A lone tryptophan sits on a strand beside an otherwise helical patch of our target, a plasmid stabilization protein from Bacteroidota. Facing that patch is a 126-residue nanobody, the binder.

Target sequence: MSFVVKWTTEAKFTLNQNLDYLSKEWDVLTINNFLDRIDEVVNSIQQNPKLYPVYRKSDQVYKCVINKHITLFYRVSKSANRIDLITFWNTHQDPESLKI

Starting nanobody: EVQLLESGGGLVQPGGSLRLSCAASGVISPGSLMSWVRQAPGKGPEWVSGIIVISDYTYYADSVQGRFTISRDNSKNTLYLQMNSLRAEDTAVYYCARTLYAKGWGKGRVAGILSRGQGTLVTVSS

A model of the two together, with the target as the first chain:
Amino acid sequence: MSFVVKWTTEAKFTLNQNLDYLSKEWDVLTINNFLDRIDEVVNSIQQNPKLYPVYRKSDQVYKCVINKHITLFYRVSKSANRIDLITFWNTHQDPESLKI
Amino acid sequence: EVQLLESGGGLVQPGGSLRLSCAASGVISPGSLMSWVRQAPGKGPEWVSGIIVISDYTYYADSVQGRFTISRDNSKNTLYLQMNSLRAEDTAVYYCARTLYAKGWGKGRVAGILSRGQGTLVTVSS
Repeated sequence: MSFVVKWTTEAKFTLNQNLDYLSKEWDVLTINNFLDRIDEVVNSIQQNPKLYPVYRKSDQVYKCVINKHITLFYRVSKSANRIDLITFWNTHQDPESLKI
Repeated sequence: EVQLLESGGGLVQPGGSLRLSCAASGVISPGSLMSWVRQAPGKGPEWVSGIIVISDYTYYADSVQGRFTISRDNSKNTLYLQMNSLRAEDTAVYYCARTLYAKGWGKGRVAGILSRGQGTLVTVSS
């Protein structure tokens, strides 16, 4: 049985924030390829939650580099059979501001 | 193959409300941007509102912000547009569509329509 993917409020907000910010520089094709890439990544982690590198083992947080600007952080909860998408982090932000 | 069927259009007085529905038959990709696009007589298409299916995040053109609300009912595979405080300039055929993400959403630009229904006519007139 595949894991259930939960989009947290933070993940939804940061996805939109990054789309708006980066759309100033990206053409239509690149923006829509980014959305396709996100769909691919979410499907991949649903099928294999530990596919990408661990970020914090103590609470099962993993990270996936979406592109050179954006990293997805997610948590795997085996007992709940659930994957929580935490945030789409812009890598140009101060690393110390990352609150997971 | 997704087929889209709009309904709920009609004649309404200025200041009135209508709720448009779009029934989808078939699978809507989670990464899709589902949109309402309208076309007034003699004019080009104008993007009105959109929702990213996977996240349910919503977007609106400036011309309708605060008056229109897009929503989805996953259990019925249905997209909605609640239209309040209608004005004569809202008169158009309204299409439910799968569209590309477009820069400049506030100005109603349409980057590309990948599929759409037949439309439902909304007439706002006293």

Every structure and outcome here is computed, with nothing measured at the bench. Each round makes one or more swaps in the parent, meaning the best design so far. Residues are numbered sequentially along each chain, not by an antibody scheme, and CDR1, CDR2 and CDR3 are the nanobody's binding loops.

## Round 1: Arginine at 100

Problem: Is predicted binding better after Leu100Arg, or not?

Solution: Better, yes, and by a lot. In CDR3, leucine rests against the target's Val28 and Asn32. Arginine gives up Val28, keeps Asn32 and forms a salt bridge with target Asp36, a charge pairing that plausibly drives the gain. The whole nanobody also shifts, making new hydrogen bonds to target Asn16, Asp20 and Asp39 while shedding some CDR2 contacts, so the benefit may be spread around. This becomes the parent.

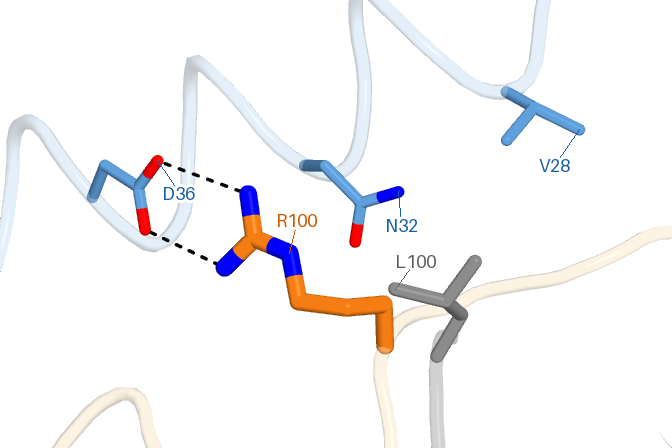
Leu100Arg near target Val28, Asn32 and Asp36, with the old side chain gray, the new one orange and target residues blue. Each close-up shows one of several predicted models, with close polar atoms joined by dashes; only those that persist from model to model count as bonds in the text.

## Round 2: Tyrosine at 100

Problem: The budget only covers variants expected to improve binding. Does Arg100Tyr qualify?

Solution: It doesn't; predicted binding goes down. Tyrosine still lies against target Asn32, but a neutral ring cannot replace the salt bridge to Asp36. That suggests charge matters more than bulk here. Arg100 stays.

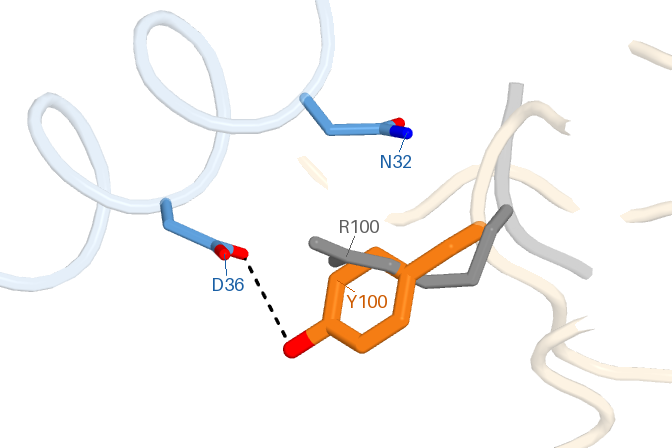
Arg100Tyr with target Asn32 and Asp36.

## Round 3: Phenylalanine at 29

Problem: Does Ser29Phe help or hurt?

Solution: Neither, according to the prediction. This CDR1 serine touches target Asp39 and hydrogen-bonds to it. Phenylalanine keeps the touch without the bond, while binder Ile54 picks up target Lys12. The changes may simply cancel, and the parent keeps serine.

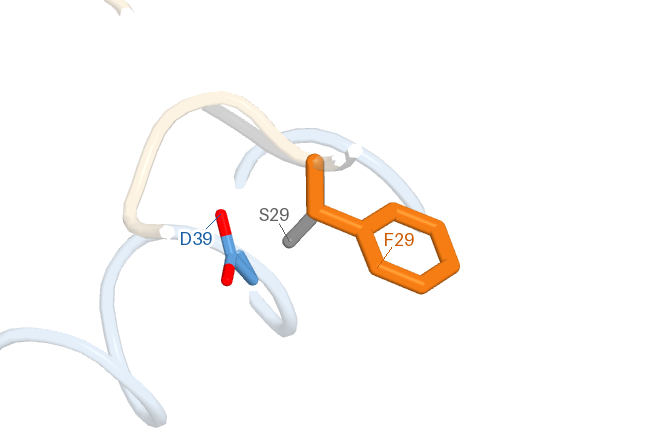
Ser29Phe beside target Asp39.

## Round 4: Methionine at 31

Problem: In what direction, if any, does Gly31Met move modelled binding?

Solution: Upward. Glycine, in CDR1, offers only a backbone hydrogen bond to target Asp39. Methionine trades that for side-chain contact with the target's Trp7, Leu15, Leu35, Ile38 and Asp39. Its flexible, greasy chain appears to fill a largely hydrophobic pocket that glycine leaves empty. Binder Lys103 also gains a hydrogen bond to the backbone of target Ser23. Met31 is carried forward.

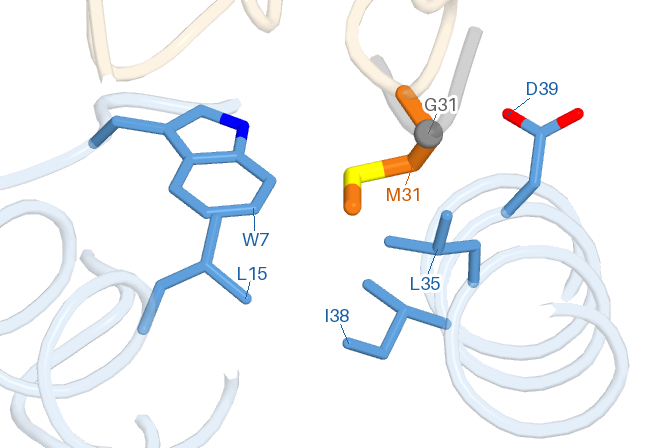
Gly31Met among target Trp7, Leu15, Leu35, Ile38 and Asp39.

## Round 5: Phenylalanine at 101

Problem: Where does Tyr101Phe land relative to the parent?

Solution: Above it in predicted binding. Both CDR3 residues hydrogen-bond through their backbone to target Asn32. Tyrosine leans on the target's Val28 and Ile31, whereas phenylalanine settles against Ile31, Asn32 and Leu35. Dropping the hydroxyl probably suits this oily surface, even though binder Ser55 lets go of target Lys12 and the new Lys103 bond disappears. Phe101 joins the parent.

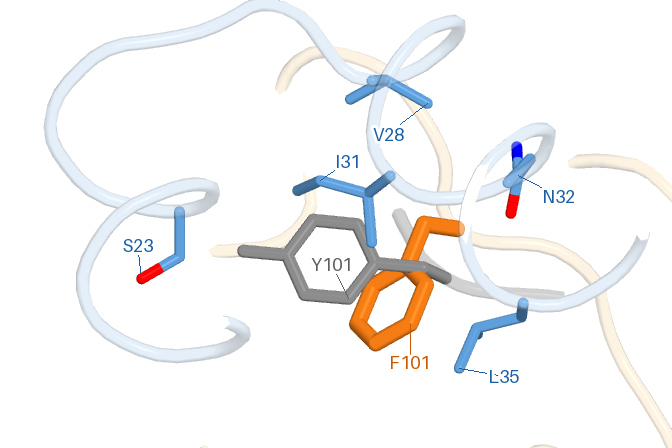
Tyr101Phe with target Ser23, Val28, Ile31, Asn32 and Leu35.

## Round 6: Glutamate at 55

Problem: May we ask whether Ser55Glu is bad news for binding?

Solution: Yes, the prediction is very bad news. In CDR2, Ser55 hydrogen-bonds to target Asn16 through both backbone and side chain. Glutamate loses those bonds and merely lies against Asn16 and Lys12, with no salt bridge to that target lysine. It is probably too long to reproduce serine's geometry. The swap is dropped.

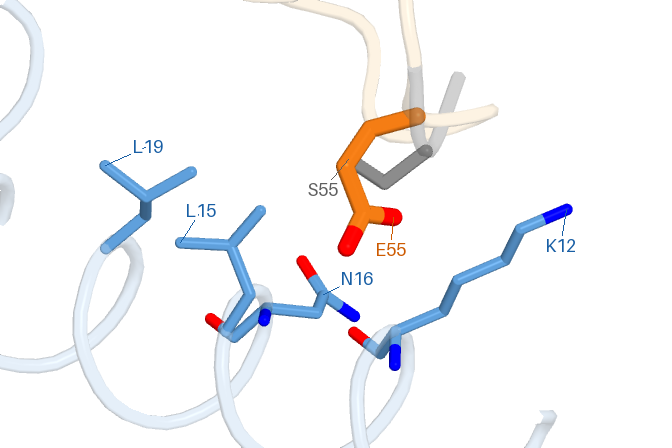
Ser55Glu with target Lys12, Leu15, Asn16 and Leu19.

## Round 7: Methionine at 52

Problem: Is binding expected to be better after Ile52Met?

Solution: No, it is far worse. This CDR2 isoleucine spans the target's Leu19 and Leu35. Methionine reaches only Leu35, and binder Tyr57 loses Leu19 as well. Both side chains are hydrophobic, so isoleucine's compact, branched shape is the likely difference. Ile52 stays.

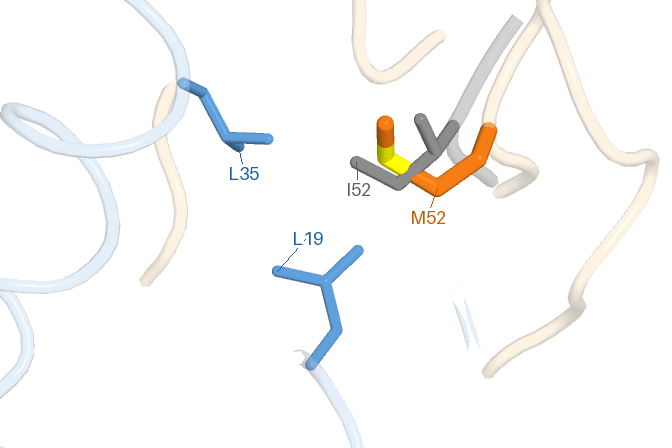
Ile52Met beside target Leu19 and Leu35.

## Round 8: Valine at 54, arginine at 59

Problem: If only predicted improvements earn a place, does Ile54Val/Tyr59Arg qualify?

Solution: It qualifies; computed binding goes up. Both positions are in CDR2. Val54 keeps target Trp7 but loses Lys12. Tyr59 only grazes target Leu19 and Ser23, while Arg59 makes a salt bridge to Asp20 and a hydrogen bond to Ser23.

Nearby, binder Tyr57 gains a bond to the backbone of target Asp20, binder Ser55 and Trp105 meet target Lys12 and Ser23 respectively, and binder Ile52 leaves target Leu19. This round alone cannot divide the credit. Both swaps go forward.

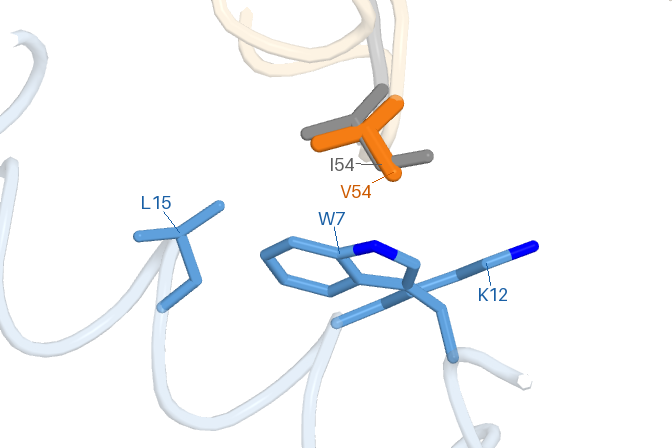
Ile54Val with target Trp7, Lys12 and Leu15.

## Round 9: Leucine at 31

Problem: Does Met31Leu help or hurt predicted binding?

Solution: Neither. Leucine holds on to the target's Trp7, Ile38 and Asp39 but no longer reaches Leu15 or Leu35. A medium hydrophobic side chain seems sufficient without touching every wall of the pocket. The parent retains methionine.

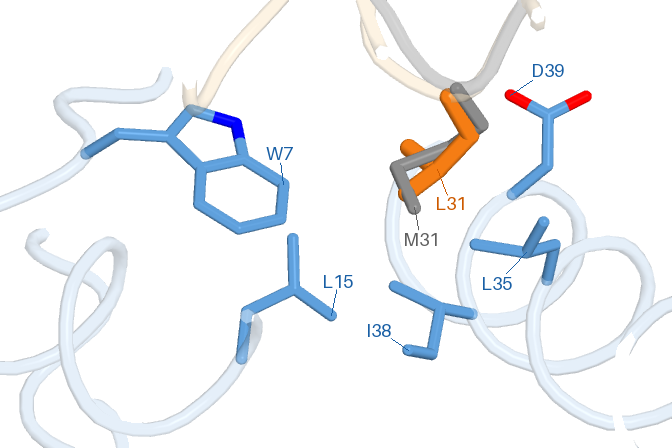
Met31Leu among target Trp7, Leu15, Leu35, Ile38 and Asp39.

## Round 10: Threonine at 55

Problem: Which way, if any, does Ser55Thr move binding?

Solution: Downward, in the model. Threonine preserves the bonds to target Asn16 and the contact with Lys12, and even adds Trp7 and Leu15. However, binder Tyr57 loses its bond to the backbone of target Asp20, and binder Trp105 leaves target Ile31. The extra methyl group may nudge the rest of the interface out of place. Serine stays.

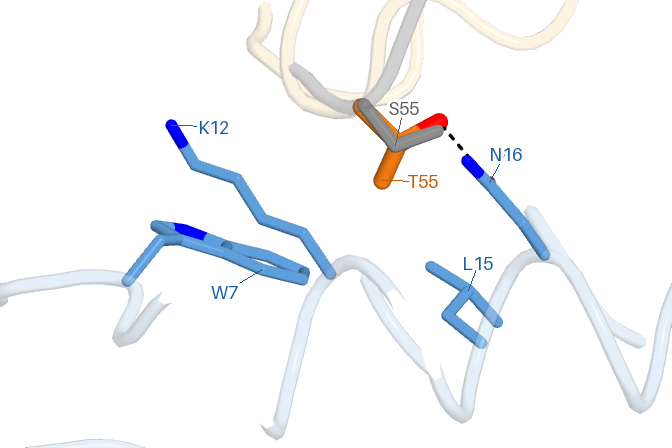
Ser55Thr with target Trp7, Lys12, Leu15 and Asn16.

## Round 11: Arginine at 57

Problem: Where is Tyr57Arg predicted to land against the parent?

Solution: Far below it. This CDR2 tyrosine lies across the target's Asn16, Leu19 and Asp20, hydrogen-bonding to both the side chain and backbone of Asp20. Arginine keeps Asn16 and forms a salt bridge with Asp20, but loses Leu19 and the backbone bond. Binder Ile52, Ser55 and Trp105 lose contacts too. Charge apparently cannot replace a well-seated ring, so Tyr57 remains.

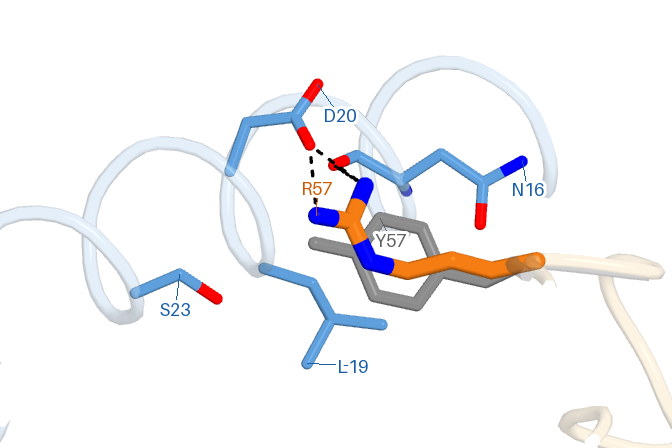
Tyr57Arg with target Asn16, Leu19, Asp20 and Ser23.

## Round 12: Serine at 59, phenylalanine at 100

Problem: Is Arg59Ser/Arg100Phe bad news for modelled binding?

Solution: Yes, very bad news. Ser59 finds no lasting partner and Phe100 touches only target Asn32, so the salt bridges to Asp20 and Asp36 both vanish. Contacts from binder Met31, Tyr57 and Trp105 also thin out. Lost charge pairing is the likely cause, though the blame cannot be split. Both arginines stay.

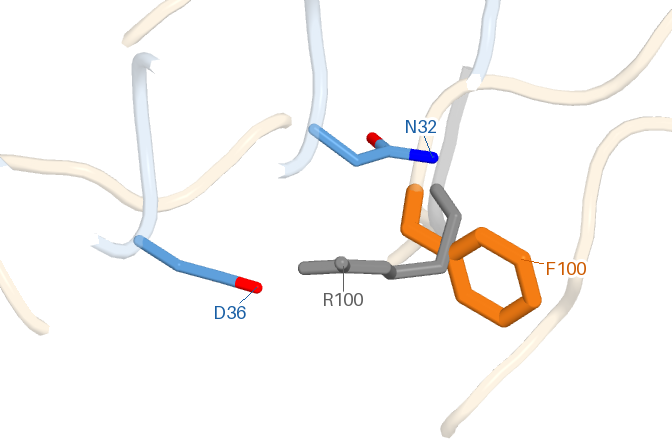
Arg100Phe beside target Asn32 and Asp36.

## Round 13: Isoleucine at 54

Problem: Is binding better after Val54Ile, or not?

Solution: Not better; the prediction is about the same. Restoring isoleucine keeps target Trp7 and recovers Lys12, to no evident benefit. Because this undoes half of round 8 at no clear cost, it points to Tyr59Arg as the source of that gain. Val54 remains.

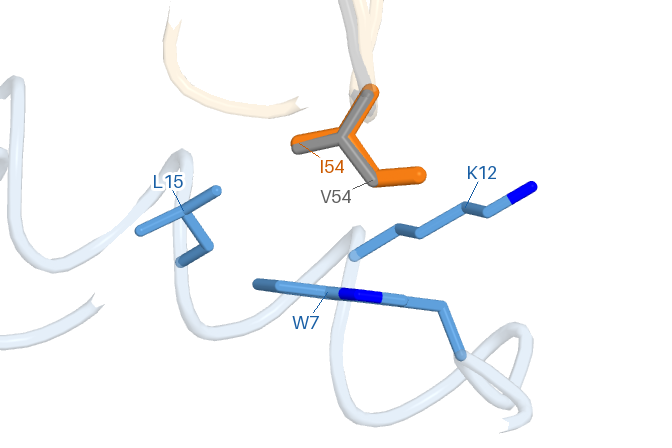
Val54Ile with target Trp7, Lys12 and Leu15.

## Round 14: Glycine at 55

Problem: On a budget reserved for improvements, does Ser55Gly make the cut?

Solution: It doesn't; predicted binding falls sharply. Glycine only brushes target Asn16, losing the hydrogen bonds and the Lys12 contact. Binder Tyr57 and Trp105 give up contacts as well. Being small is evidently not enough: serine's hydroxyl probably anchors the loop, and glycine may loosen it further. The parent is unchanged.

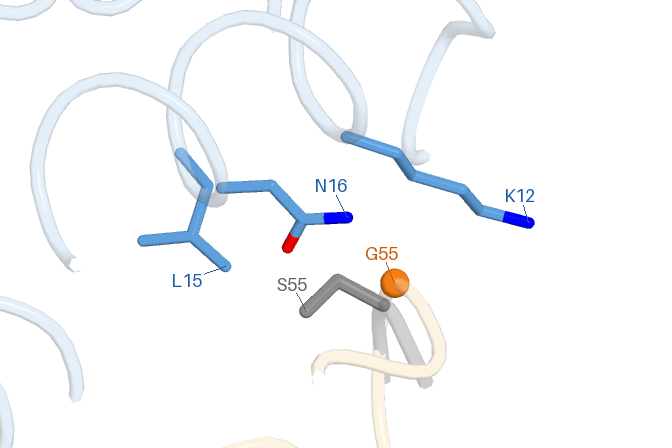
Ser55Gly with target Lys12, Leu15 and Asn16.

## Round 15: Tryptophan at 31, tyrosine at 101

Problem: Does Met31Trp/Phe101Tyr help or hurt?

Solution: It hurts computed binding badly. Trp31 gains target Val42 and a hydrogen bond to Asp39 but misses Leu15 and Leu35. Tyr101 also leaves target Leu35. Binder Ile52 regains target Leu19, while binder Tyr57 and Trp105 lose contacts. The larger side chains may fit poorly, but this pair alone cannot show which costs more. Neither is kept.

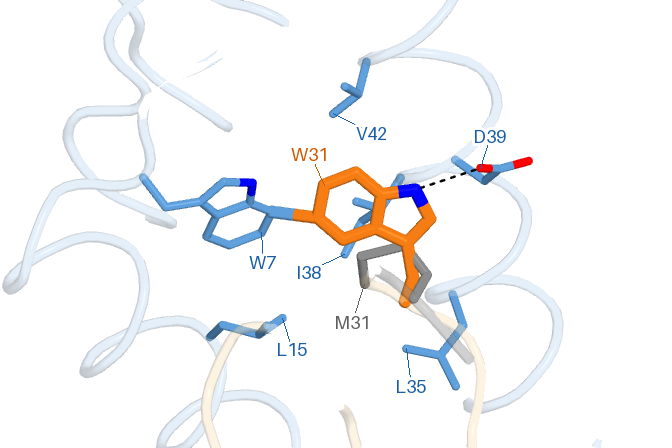
Met31Trp among target Trp7, Leu15, Leu35, Ile38, Asp39 and Val42.

## Round 16: Histidine at 29, asparagine at 101

Problem: In what direction, if any, does Ser29His/Phe101Asn move predicted binding?

Solution: Steeply downward. His29 skims target Asp39 without serine's hydrogen bond. Asn101 touches target Asn32 but abandons Ile31 and Leu35, and the backbone bond to Asn32 passes to binder Ala102. Binder Arg59 loses its salt bridge, and Met31 and Arg100 shed contacts. A polar residue on a hydrophobic patch is a plausible culprit, though neither swap is isolated. Both are dropped.

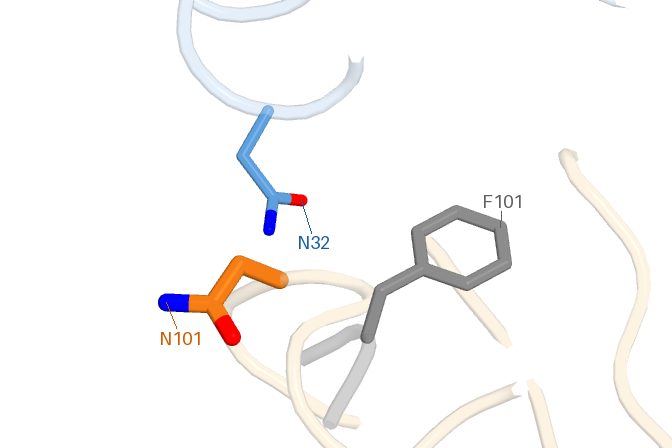
Phe101Asn beside target Asn32, with the old binder laid onto the new pose.

## Round 17: Tyrosine at 101

Problem: Where does Phe101Tyr alone land relative to the parent?

Solution: Below it, by prediction. Tyrosine keeps target Ile31 and the backbone bond to Asn32 but loses Leu35. Binder Met31 and Trp105 lose contacts, although Ile52 recovers target Leu19. This agrees with round 5, and the steeper fall in round 15 suggests that Trp31 adds a cost of its own there. Phe101 stays.

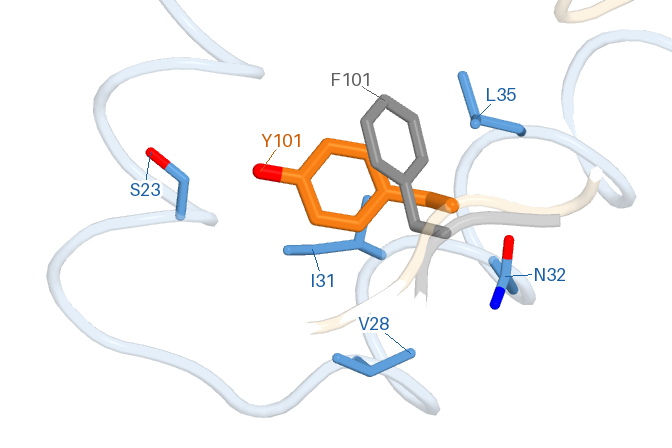
Phe101Tyr with target Ser23, Val28, Ile31, Asn32 and Leu35.

## Round 18: Valine at 101

Problem: Might Phe101Val be bad news for binding?

Solution: No, the predicted news is neither good nor bad. Valine keeps target Ile31 and the backbone bond to Asn32, exchanging Leu35 for contact with Val28 and Asn32. Binder Trp105 switches from touching target Ser23 to hydrogen-bonding with it. Nonpolar character therefore seems to matter more here than having a ring or reaching Leu35. The parent stands.

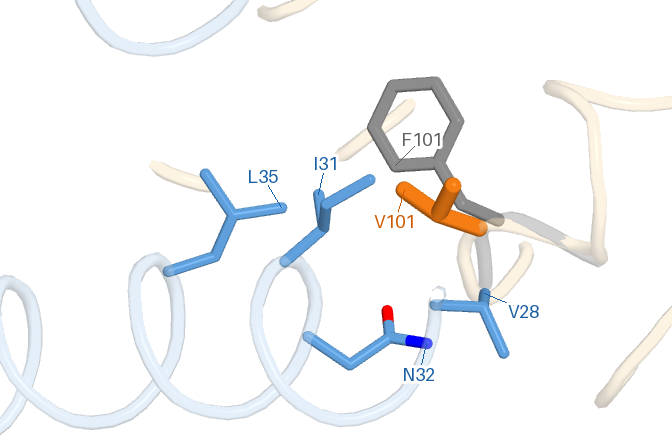
Phe101Val with target Val28, Ile31, Asn32 and Leu35.

## What this target wants

The best design comes from round 8 and carries Gly31Met/Ile54Val/Tyr59Arg/Leu100Arg/Tyr101Phe. Its predicted binding is far better than the start's, and its interface is modelled with confidence.

Final nanobody: EVQLLESGGGLVQPGGSLRLSCAASGVISPMSLMSWVRQAPGKGPEWVSGIIVVSDYTRYADSVQGRFTISRDNSKNTLYLQMNSLRAEDTAVYYCARTRFAKGWGKGRVAGILSRGQGTLVTVSS

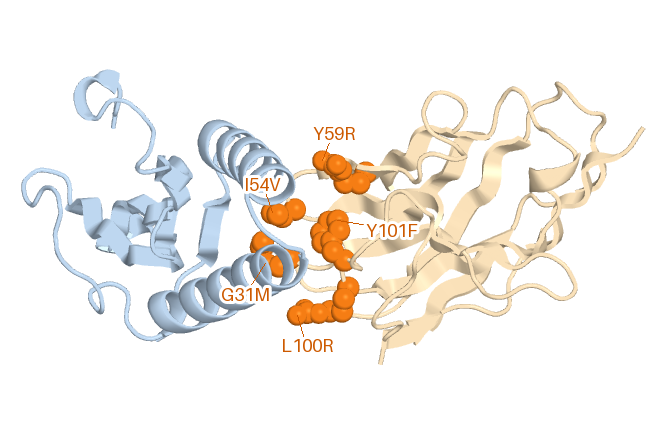
The whole final complex, with the target pale blue, the binder pale orange and side chains that differ from the start as orange spheres.

The predictions favor nonpolar side chains over the target's hydrophobic surface. That means methionine or leucine at binder position 31 beside target Trp7 and Ile38, isoleucine at 52 against target Leu35, valine or isoleucine at 54 on target Trp7, and phenylalanine or valine at 101 against target Ile31.

Around these, they favor well-matched polar partners: arginines at binder positions 59 and 100 for the target's Asp20 and Asp36, serine at 55 for target Asn16, and tyrosine at 57 across target Asn16, Leu19 and Asp20. Binder position 29 looks more forgiving, accepting serine or phenylalanine.

They argue against leaving position 31 as glycine or, less certainly, enlarging it to tryptophan. They also disfavor methionine at 52, glycine, threonine or glutamate at 55, tyrosine and probably asparagine at 101, and giving up either arginine. Nor does every salt bridge pay: at 57, the predictions prefer the ring that fits to the charge that matches.